# Fitting a minibinder to a peroxiredoxin surface

How does a small helical protein hold on to a surface where greasy side chains sit among charged and polar ones? Covering the first kind pays, while burying the second costs, unless they get new partners. That is our problem with a peroxiredoxin family protein from the Terrabacteria group. Every structure and binding effect here is computed, and none is measured.

The target sequence: MNQAQQKTTIVLFSGEMDKAIAAFIIANGAAAYEHEVTIFFTFWGLNALRRDEAVQVKKGWLERAFGFLMPRGAKKLGLSKMNFLGMGPKMIKHVMKKHQALSLPQLIELAQEQGVKLVACTMTMDLLGLQQEELIADVELGGVAAYLGDAADARVNLFI

The starting 63-residue binder: QEKAERKARRRALIRKAVRPILKRDQSPDPADRKKATQMLFKLLRIVRSAPDDDEALEAFIRQ

The predicted pose of the binder on its target:
Amino acid sequence: MNQAQQKTTIVLFSGEMDKAIAAFIIANGAAAYEHEVTIFFTFWGLNALRRDEAVQVKKGWLERAFGFLMPRGAKKLGLSKMNFLGMGPKMIKHVMKKHQALSLPQLIELAQEQGVKLVACTMTMDLLGLQQEELIADVELGGVAAYLGDAADARVNLFI
Amino acid sequence: QEKAERKARRRALIRKAVRPILKRDQSPDPADRKKATQMLFKLLRIVRSAPDDDEALEAFIRQ
Repeated sequence: MNQAQQKTTIVLFSGEMDKAIAAFIIANGAAAYEHEVTIFFTFWGLNALRRDEAVQVKKGWLERAFGFLMPRGAKKLGLSKMNFLGMGPKMIKHVMKKHQALSLPQLIELAQEQGVKLVACTMTMDLLGLQQEELIADVELGGVAAYLGDAADARVNLFI
Repeated sequence: QEKAERKARRRALIRKAVRPILKRDQSPDPADRKKATQMLFKLLRIVRSAPDDDEALEAFIRQ
């Protein structure tokens, strides 16, 4: 039986750790079952792709304020629920480590190794003042047209 | 082009390695689910430590 490879797309709009973990769990599962998987990061979801370390790039003062105030990378995301001024994410990380669950950075690494395509939305990067140098490696830049092209052929399309 | 084909083969091996782990993670037995998680950690260590060595991945799959 010869079938076209199934596609899964995920838009990650939310900048919360629990939602990003869910997105990458689904992406890793779909990739393991031979789906072509794309995650399209927009707005607050872009924070999951930021490097852990600050990277100096030329920015205006407003963009520098966004970079300072917003979570820098997958380890720093807050929770959609139970955030408790940043205490909730620490508790979840502790519970995940105690049960030897994969962390968000590990889920991202596994997804990239499985060939999950990570696409950062150029328009929202421009709005937030993020540059490609501030993102982890192997992230593609693309716009809505690239996403819609993938989504039109996908049997699974999720917005998180 | 030859580099892209090697990358695609490694990607396919990693997907092949992950799939049975996910199947074990669906077990109603908590011990099986814990083992599945341990196997994912081991796989990630192999992927990280041997980025150009598909033999380590193939050996992992065979066990």

All mutations are in the binder. Each design is compared with the baseline, the best design so far.

## Binder helices 1 and 2

We begin with I14V and K23E, and predicted binding seems level with the baseline. Helix 1 loses a methyl group and has a charge reversed, but neither this design nor the start docks convincingly. We keep the start.

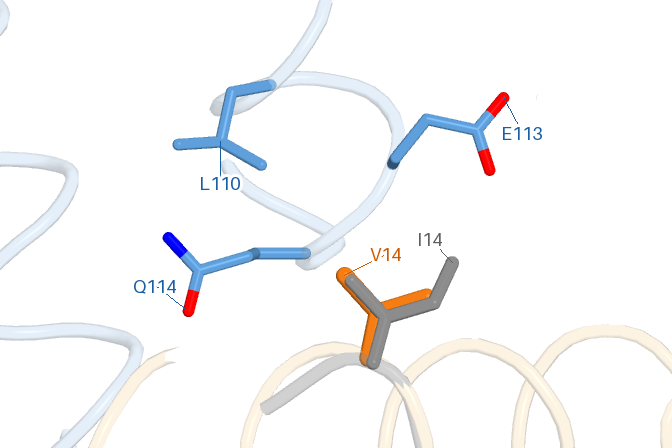
Binder mutation I14V with target L110, E113 and Q114; close-ups show old side chains gray, new ones orange and target residues blue. In every panel, a dashed line is a polar contact in that particular model; the text goes by what most predictions agree on, which may be fewer bonds.

The R19Y, R48H design is one to drop, with weaker predicted binding. Two arginines become rings with little or no charge. Without a trustworthy placement, contacts cannot tell us why it suffers.

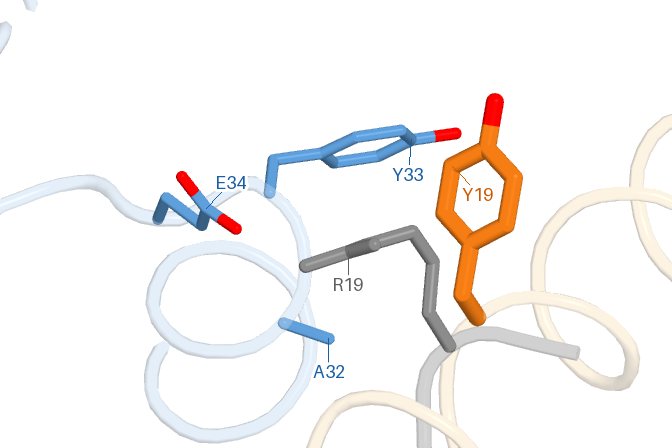
R19Y with target A32, Y33 and E34.

Here is the binder carrying R11L, L22V, F41M and L44F, which is predicted to underperform the baseline. Reshuffling hydrophobic bulk across both helices still yields no definite interface.

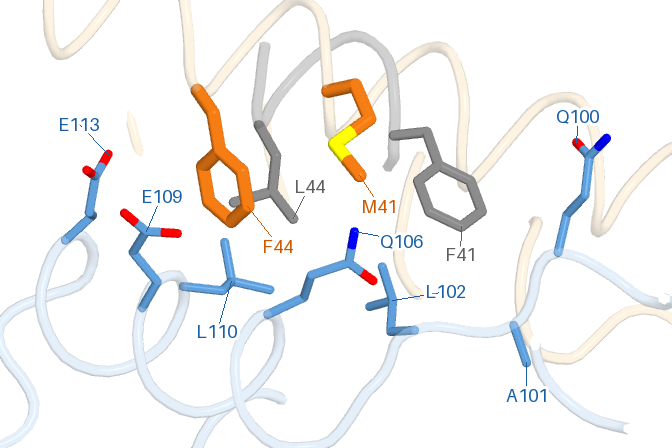
L44F and F41M with target Q100, L102, Q106 and L110.

The short version for R15W, L22M and L44T: likely worse binding. Another arginine goes and position 44 becomes more polar, but the docking stays too uncertain to interpret.

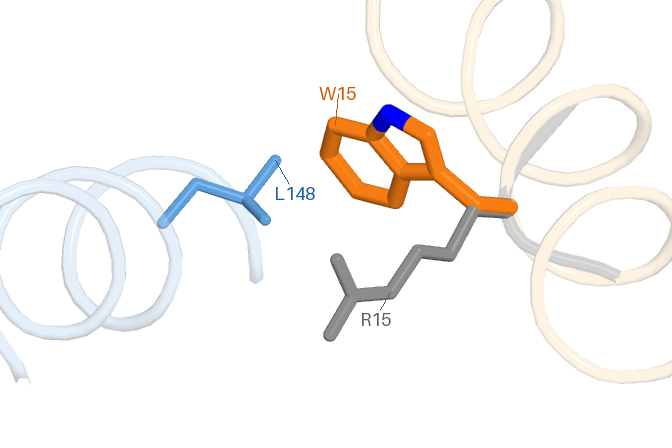
R15W with target L148, the old binder laid onto the new pose.

With E2P, F41Q and L44I, predicted affinity improves greatly, and this becomes the baseline. At last the binder settles on the target. Its Q41 hydrogen-bonds to the backbone of target loop residues Q100 and A101, which a phenylalanine side chain cannot do, and rests against Q100 and L102. Binder I44 lies against target L102, Q106 and L110, while P2 makes no lasting contact. A polar anchor beside a hydrophobic one is a plausible explanation, though no mutation is tested alone.

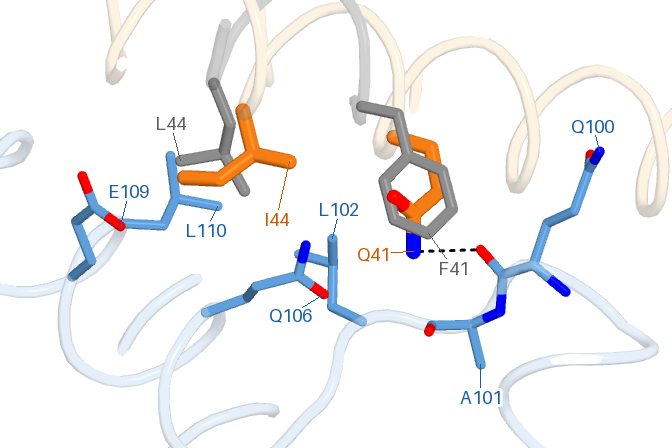
F41Q and L44I with target Q100, A101, L102, Q106 and L110.

## Around the target's A32 and E34

For R10K, I14F, R15L and L22I, predicted binding seems far weaker than the baseline's, and the defined pose disappears. In the baseline, binder R15 forms a salt bridge with target E34 and hydrogen-bonds to the backbone of A31 and Q114. Leucine can do neither. The other mutations alter residues that meet target E113, G29 and Y33, so they may share the blame.

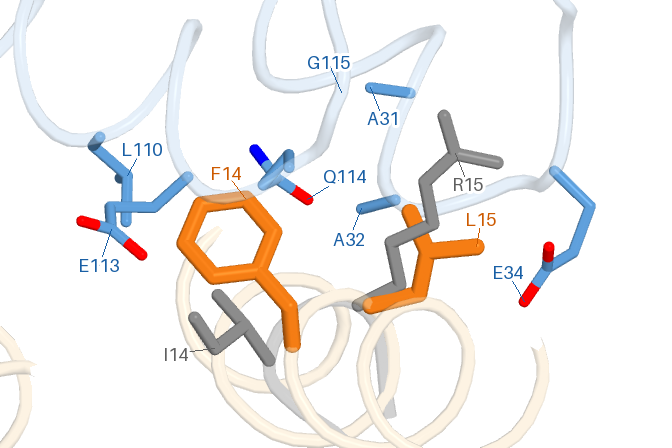
R15L and I14F with target A31, E34, E113 and Q114, the variant laid onto the earlier design's pose.

We drop the R19L, R48M design, which is predicted to bind far worse and no longer docks reliably. Binder R19 pairs with target E34 and hydrogen-bonds to the A32 backbone, while binder R48 pairs with target E109. Neutral replacements probably cost a salt bridge on each helix.

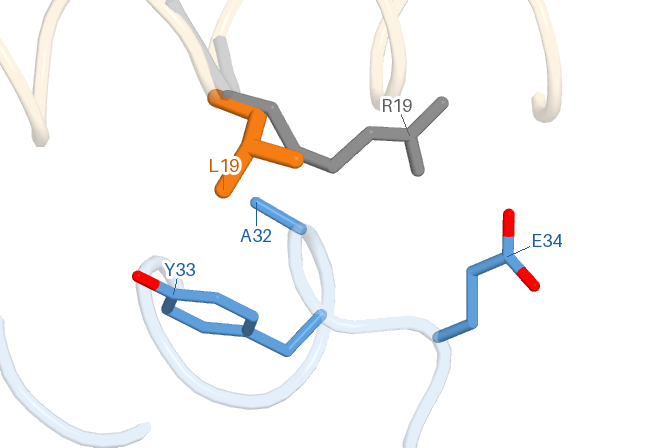
R19L with target A32, Y33 and E34.

Now take R11F, L22V and R48E, predicted to fall far short of the baseline. The placement becomes uncertain. Binder R11 had lain against target Q114 and G115, and L22 against G29 and Y33. Changing those shapes may matter, and an acid at binder position 48 would be expected to repel target E109.

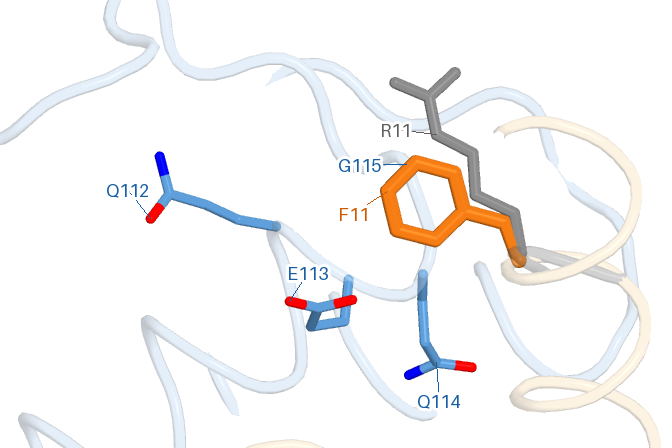
R11F with target E113, Q114 and G115, the variant laid onto the earlier design's pose.

For V18S and R19K, the likely result is much worse binding. No clear pose survives. Serine offers less surface to target A32 and L110, where binder V18 sits. Lysine keeps the charge at 19, but may not reach both target E34 and the A32 backbone as arginine's broad tip does.

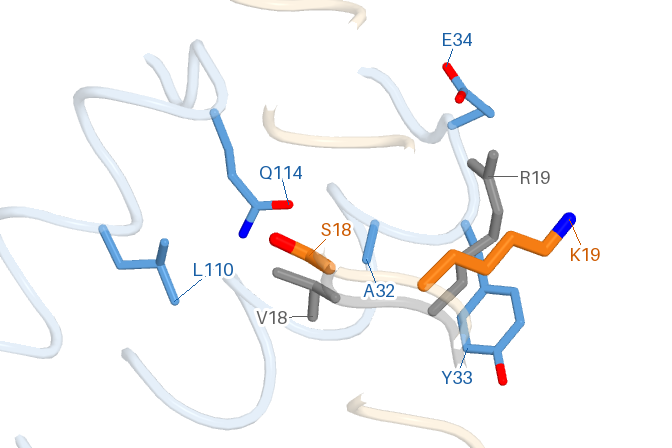
R19K and V18S with target A32, Y33, E34 and L110.

With R15Y and V18N, predicted affinity falls sharply, and the model cannot place the binder securely. Tyrosine cannot form a salt bridge with target E34, and asparagine brings an amide to the nonpolar A32 and L110. Either could be responsible.

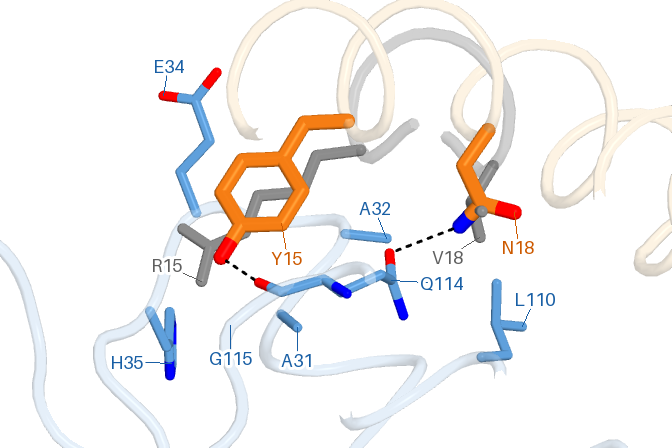
R15Y and V18N with target A31, A32, E34, L110 and Q114.

## Along the target helix from Q106 to Q114

Next come Q1S, I14V, R48K and E55R, and predicted binding seems stronger than the baseline's. All four carry forward. Binder V14 touches target Q114 as well as E113, and K48 preserves the salt bridge to target E109, although binder R19 loses its packing against A32. Binder positions 1 and 55 make no persistent contact. Notice that I14V brought no gain alongside K23E; it may help only once the binder docks, or the credit may lie elsewhere.

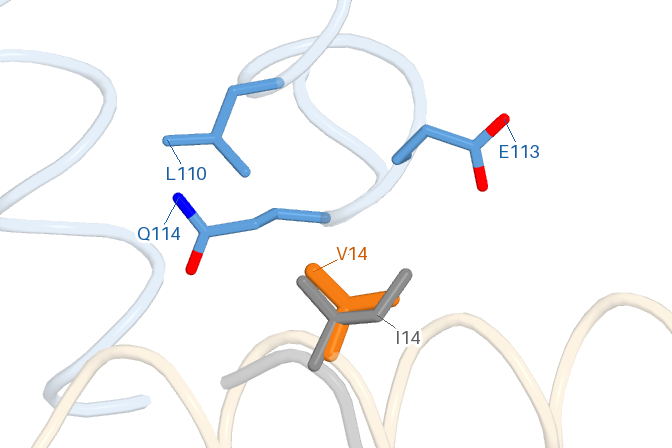
I14V with target L110, E113 and Q114.

The V14A, V18M, Q41W, I44T design goes out, with far weaker predicted binding and no dependable pose. Four contact residues change together. Binder positions 14 and 44 lose hydrophobic surface, while 18 and 41 gain bulk, so the fit probably suffers in several places.

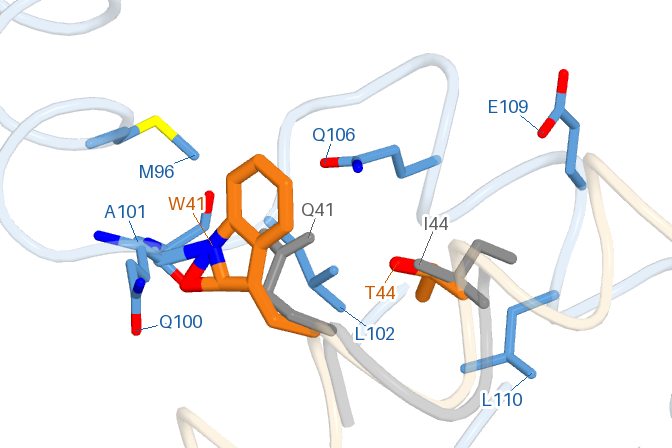
Q41W and I44T with target Q100, A101, L102, Q106 and L110.

Carrying K7N, V14I, R15D and I44K, the binder is predicted to trail the baseline badly. Its docking becomes doubtful. Binder K7 only grazes target D138, and isoleucine at 14 has docked before. The likelier culprits are an aspartate facing target E34 and a lysine pushed against target L102 and L110.

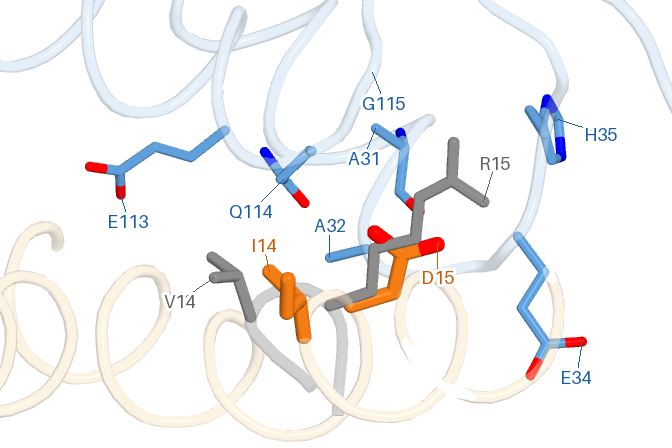
R15D and V14I with target A31, E34, E113 and Q114.

In short, R15M with V18L likely binds much worse. Again the pose is lost. Methionine mimics arginine's long stem but lacks its charged, hydrogen-bonding tip, and leucine may crowd the space that valine fills beside target A32, L110 and Q114.

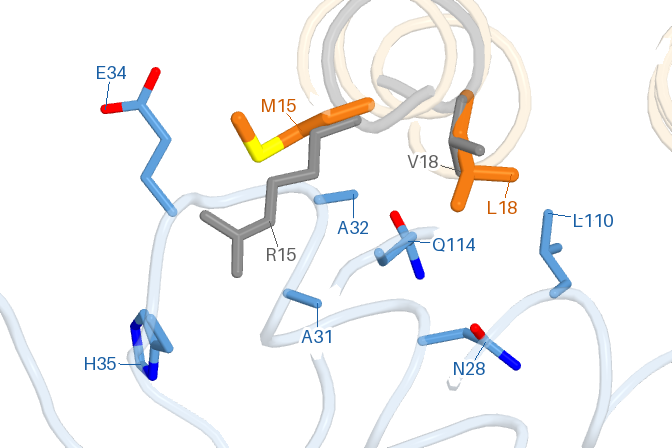
R15M and V18L with target A31, A32, E34, L110 and Q114.

With V18T, T37K and V47I, predicted affinity improves, giving us a new baseline. Threonine keeps valine's branched shape and still meets target A32 and Q114, though it lets go of L110. Binder K37 and I47 keep their predecessors' contacts with target Q100 and E113, respectively.

Elsewhere, binder Q41 gains a hydrogen bond to target Q106, and R19 lies against A32 again. Binder L22 leaves target G29 and Y33, and Q41 stops packing against Q100. These mixed changes do not single out a cause.

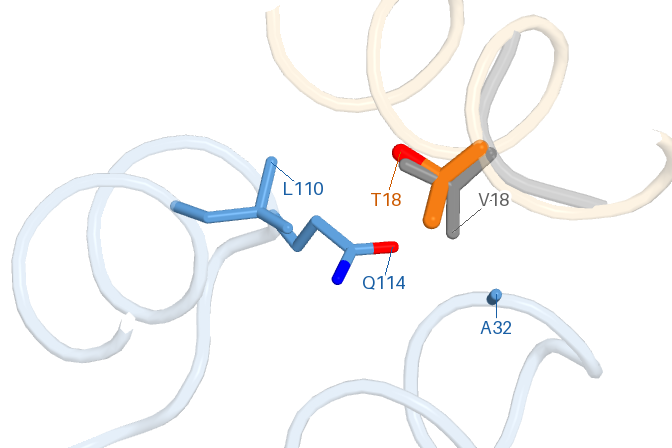
V18T with target A32, L110 and Q114.

## Beside the target's Q100 to L102 loop

For R19W, Q41W and I44M, predicted binding seems weaker than the baseline's. The binder stays docked, so we can see what changes. Its W19 still covers target A32 and Y33, but without the E34 salt bridge or the backbone hydrogen bond. Binder W41 keeps the hydrogen bond to target Q100 and loses those to A101 and Q106. Binder M44 adds contact with target E109 as K48 stops packing there. Bulk apparently fails to repay the lost polar interactions.

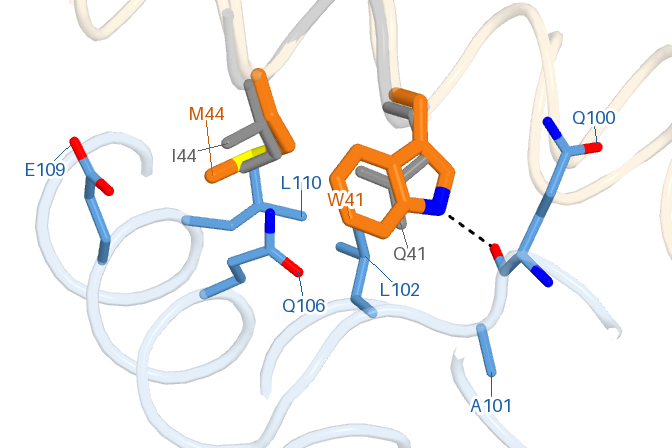
Q41W and I44M with target Q100, A101, L102, Q106, E109 and L110.

The P20Q, L40P design is a keeper, predicted to bind better than the baseline. Binder position 20 makes no sustained target contact either way, and P40 touches target L102 just as leucine did. Binder L22 returns to target Y33, and Q41 packs against Q100 again but loses its hydrogen bond to that backbone. Binder K37 leaves Q100. Removing a proline from one helix and adding one to another may adjust how they sit, but the contacts alone do not explain the gain.

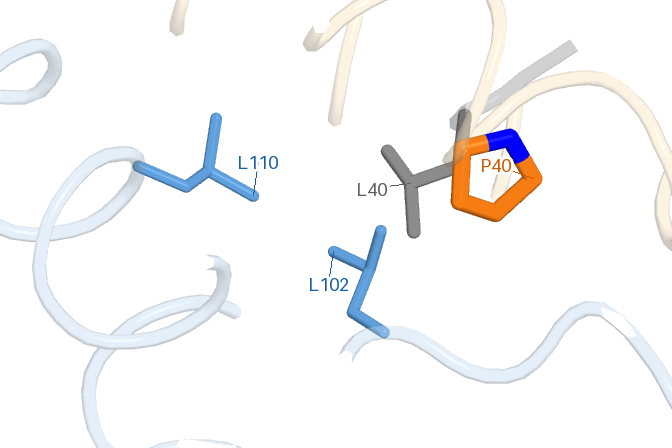
L40P with target L102 and L110.

## The whole interface

That last design is the best overall, with a confidently modelled interface and far better predicted binding than the start.

Its sequence: SPKAERKARRRALVRKATRQILKRDQSPDPADRKKAKQMPQKLIRIIKSAPDDDRALEAFIRQ

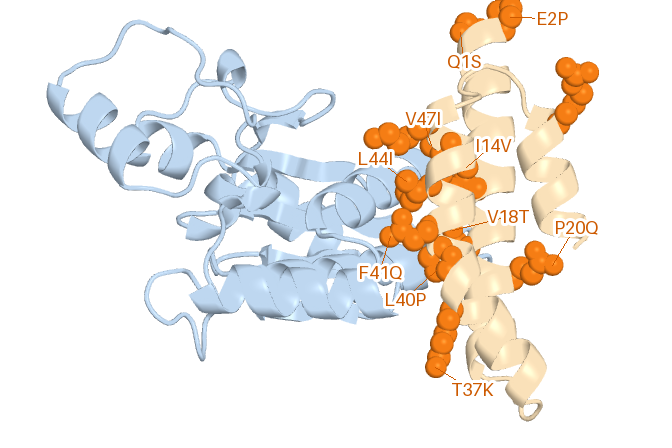
The final complex, with the target pale blue, the binder pale orange and side chains that differ from the start as orange spheres.

So what does this target want? Because mutations always came in groups, each preference is an inference.

On binder helix 1, the predictions favor arginines at 15 and 19, which share target E34 and hydrogen-bond to the target backbone. They favor small, branched side chains at 14 and 18: valine against target E113, and threonine or valine against A32 and Q114. Binder R10 pairs with target E113, R11 rests on Q114 and G115, and L22 covers Y33.

On helix 2, they favor glutamine at 41, bonding to target Q106 and the A101 backbone, next to isoleucine at 44 over L102 and L110. They also favor lysine or arginine at 48, facing target E109. Binder P40 and I47 add packing against target L102 and E113, respectively.

The predictions argue against acids facing the target's glutamates, replacing either arginine at 15 or 19, aromatic bulk at 41, and polar or charged side chains at 44. At 18, they disfavor departing from valine's size and shape.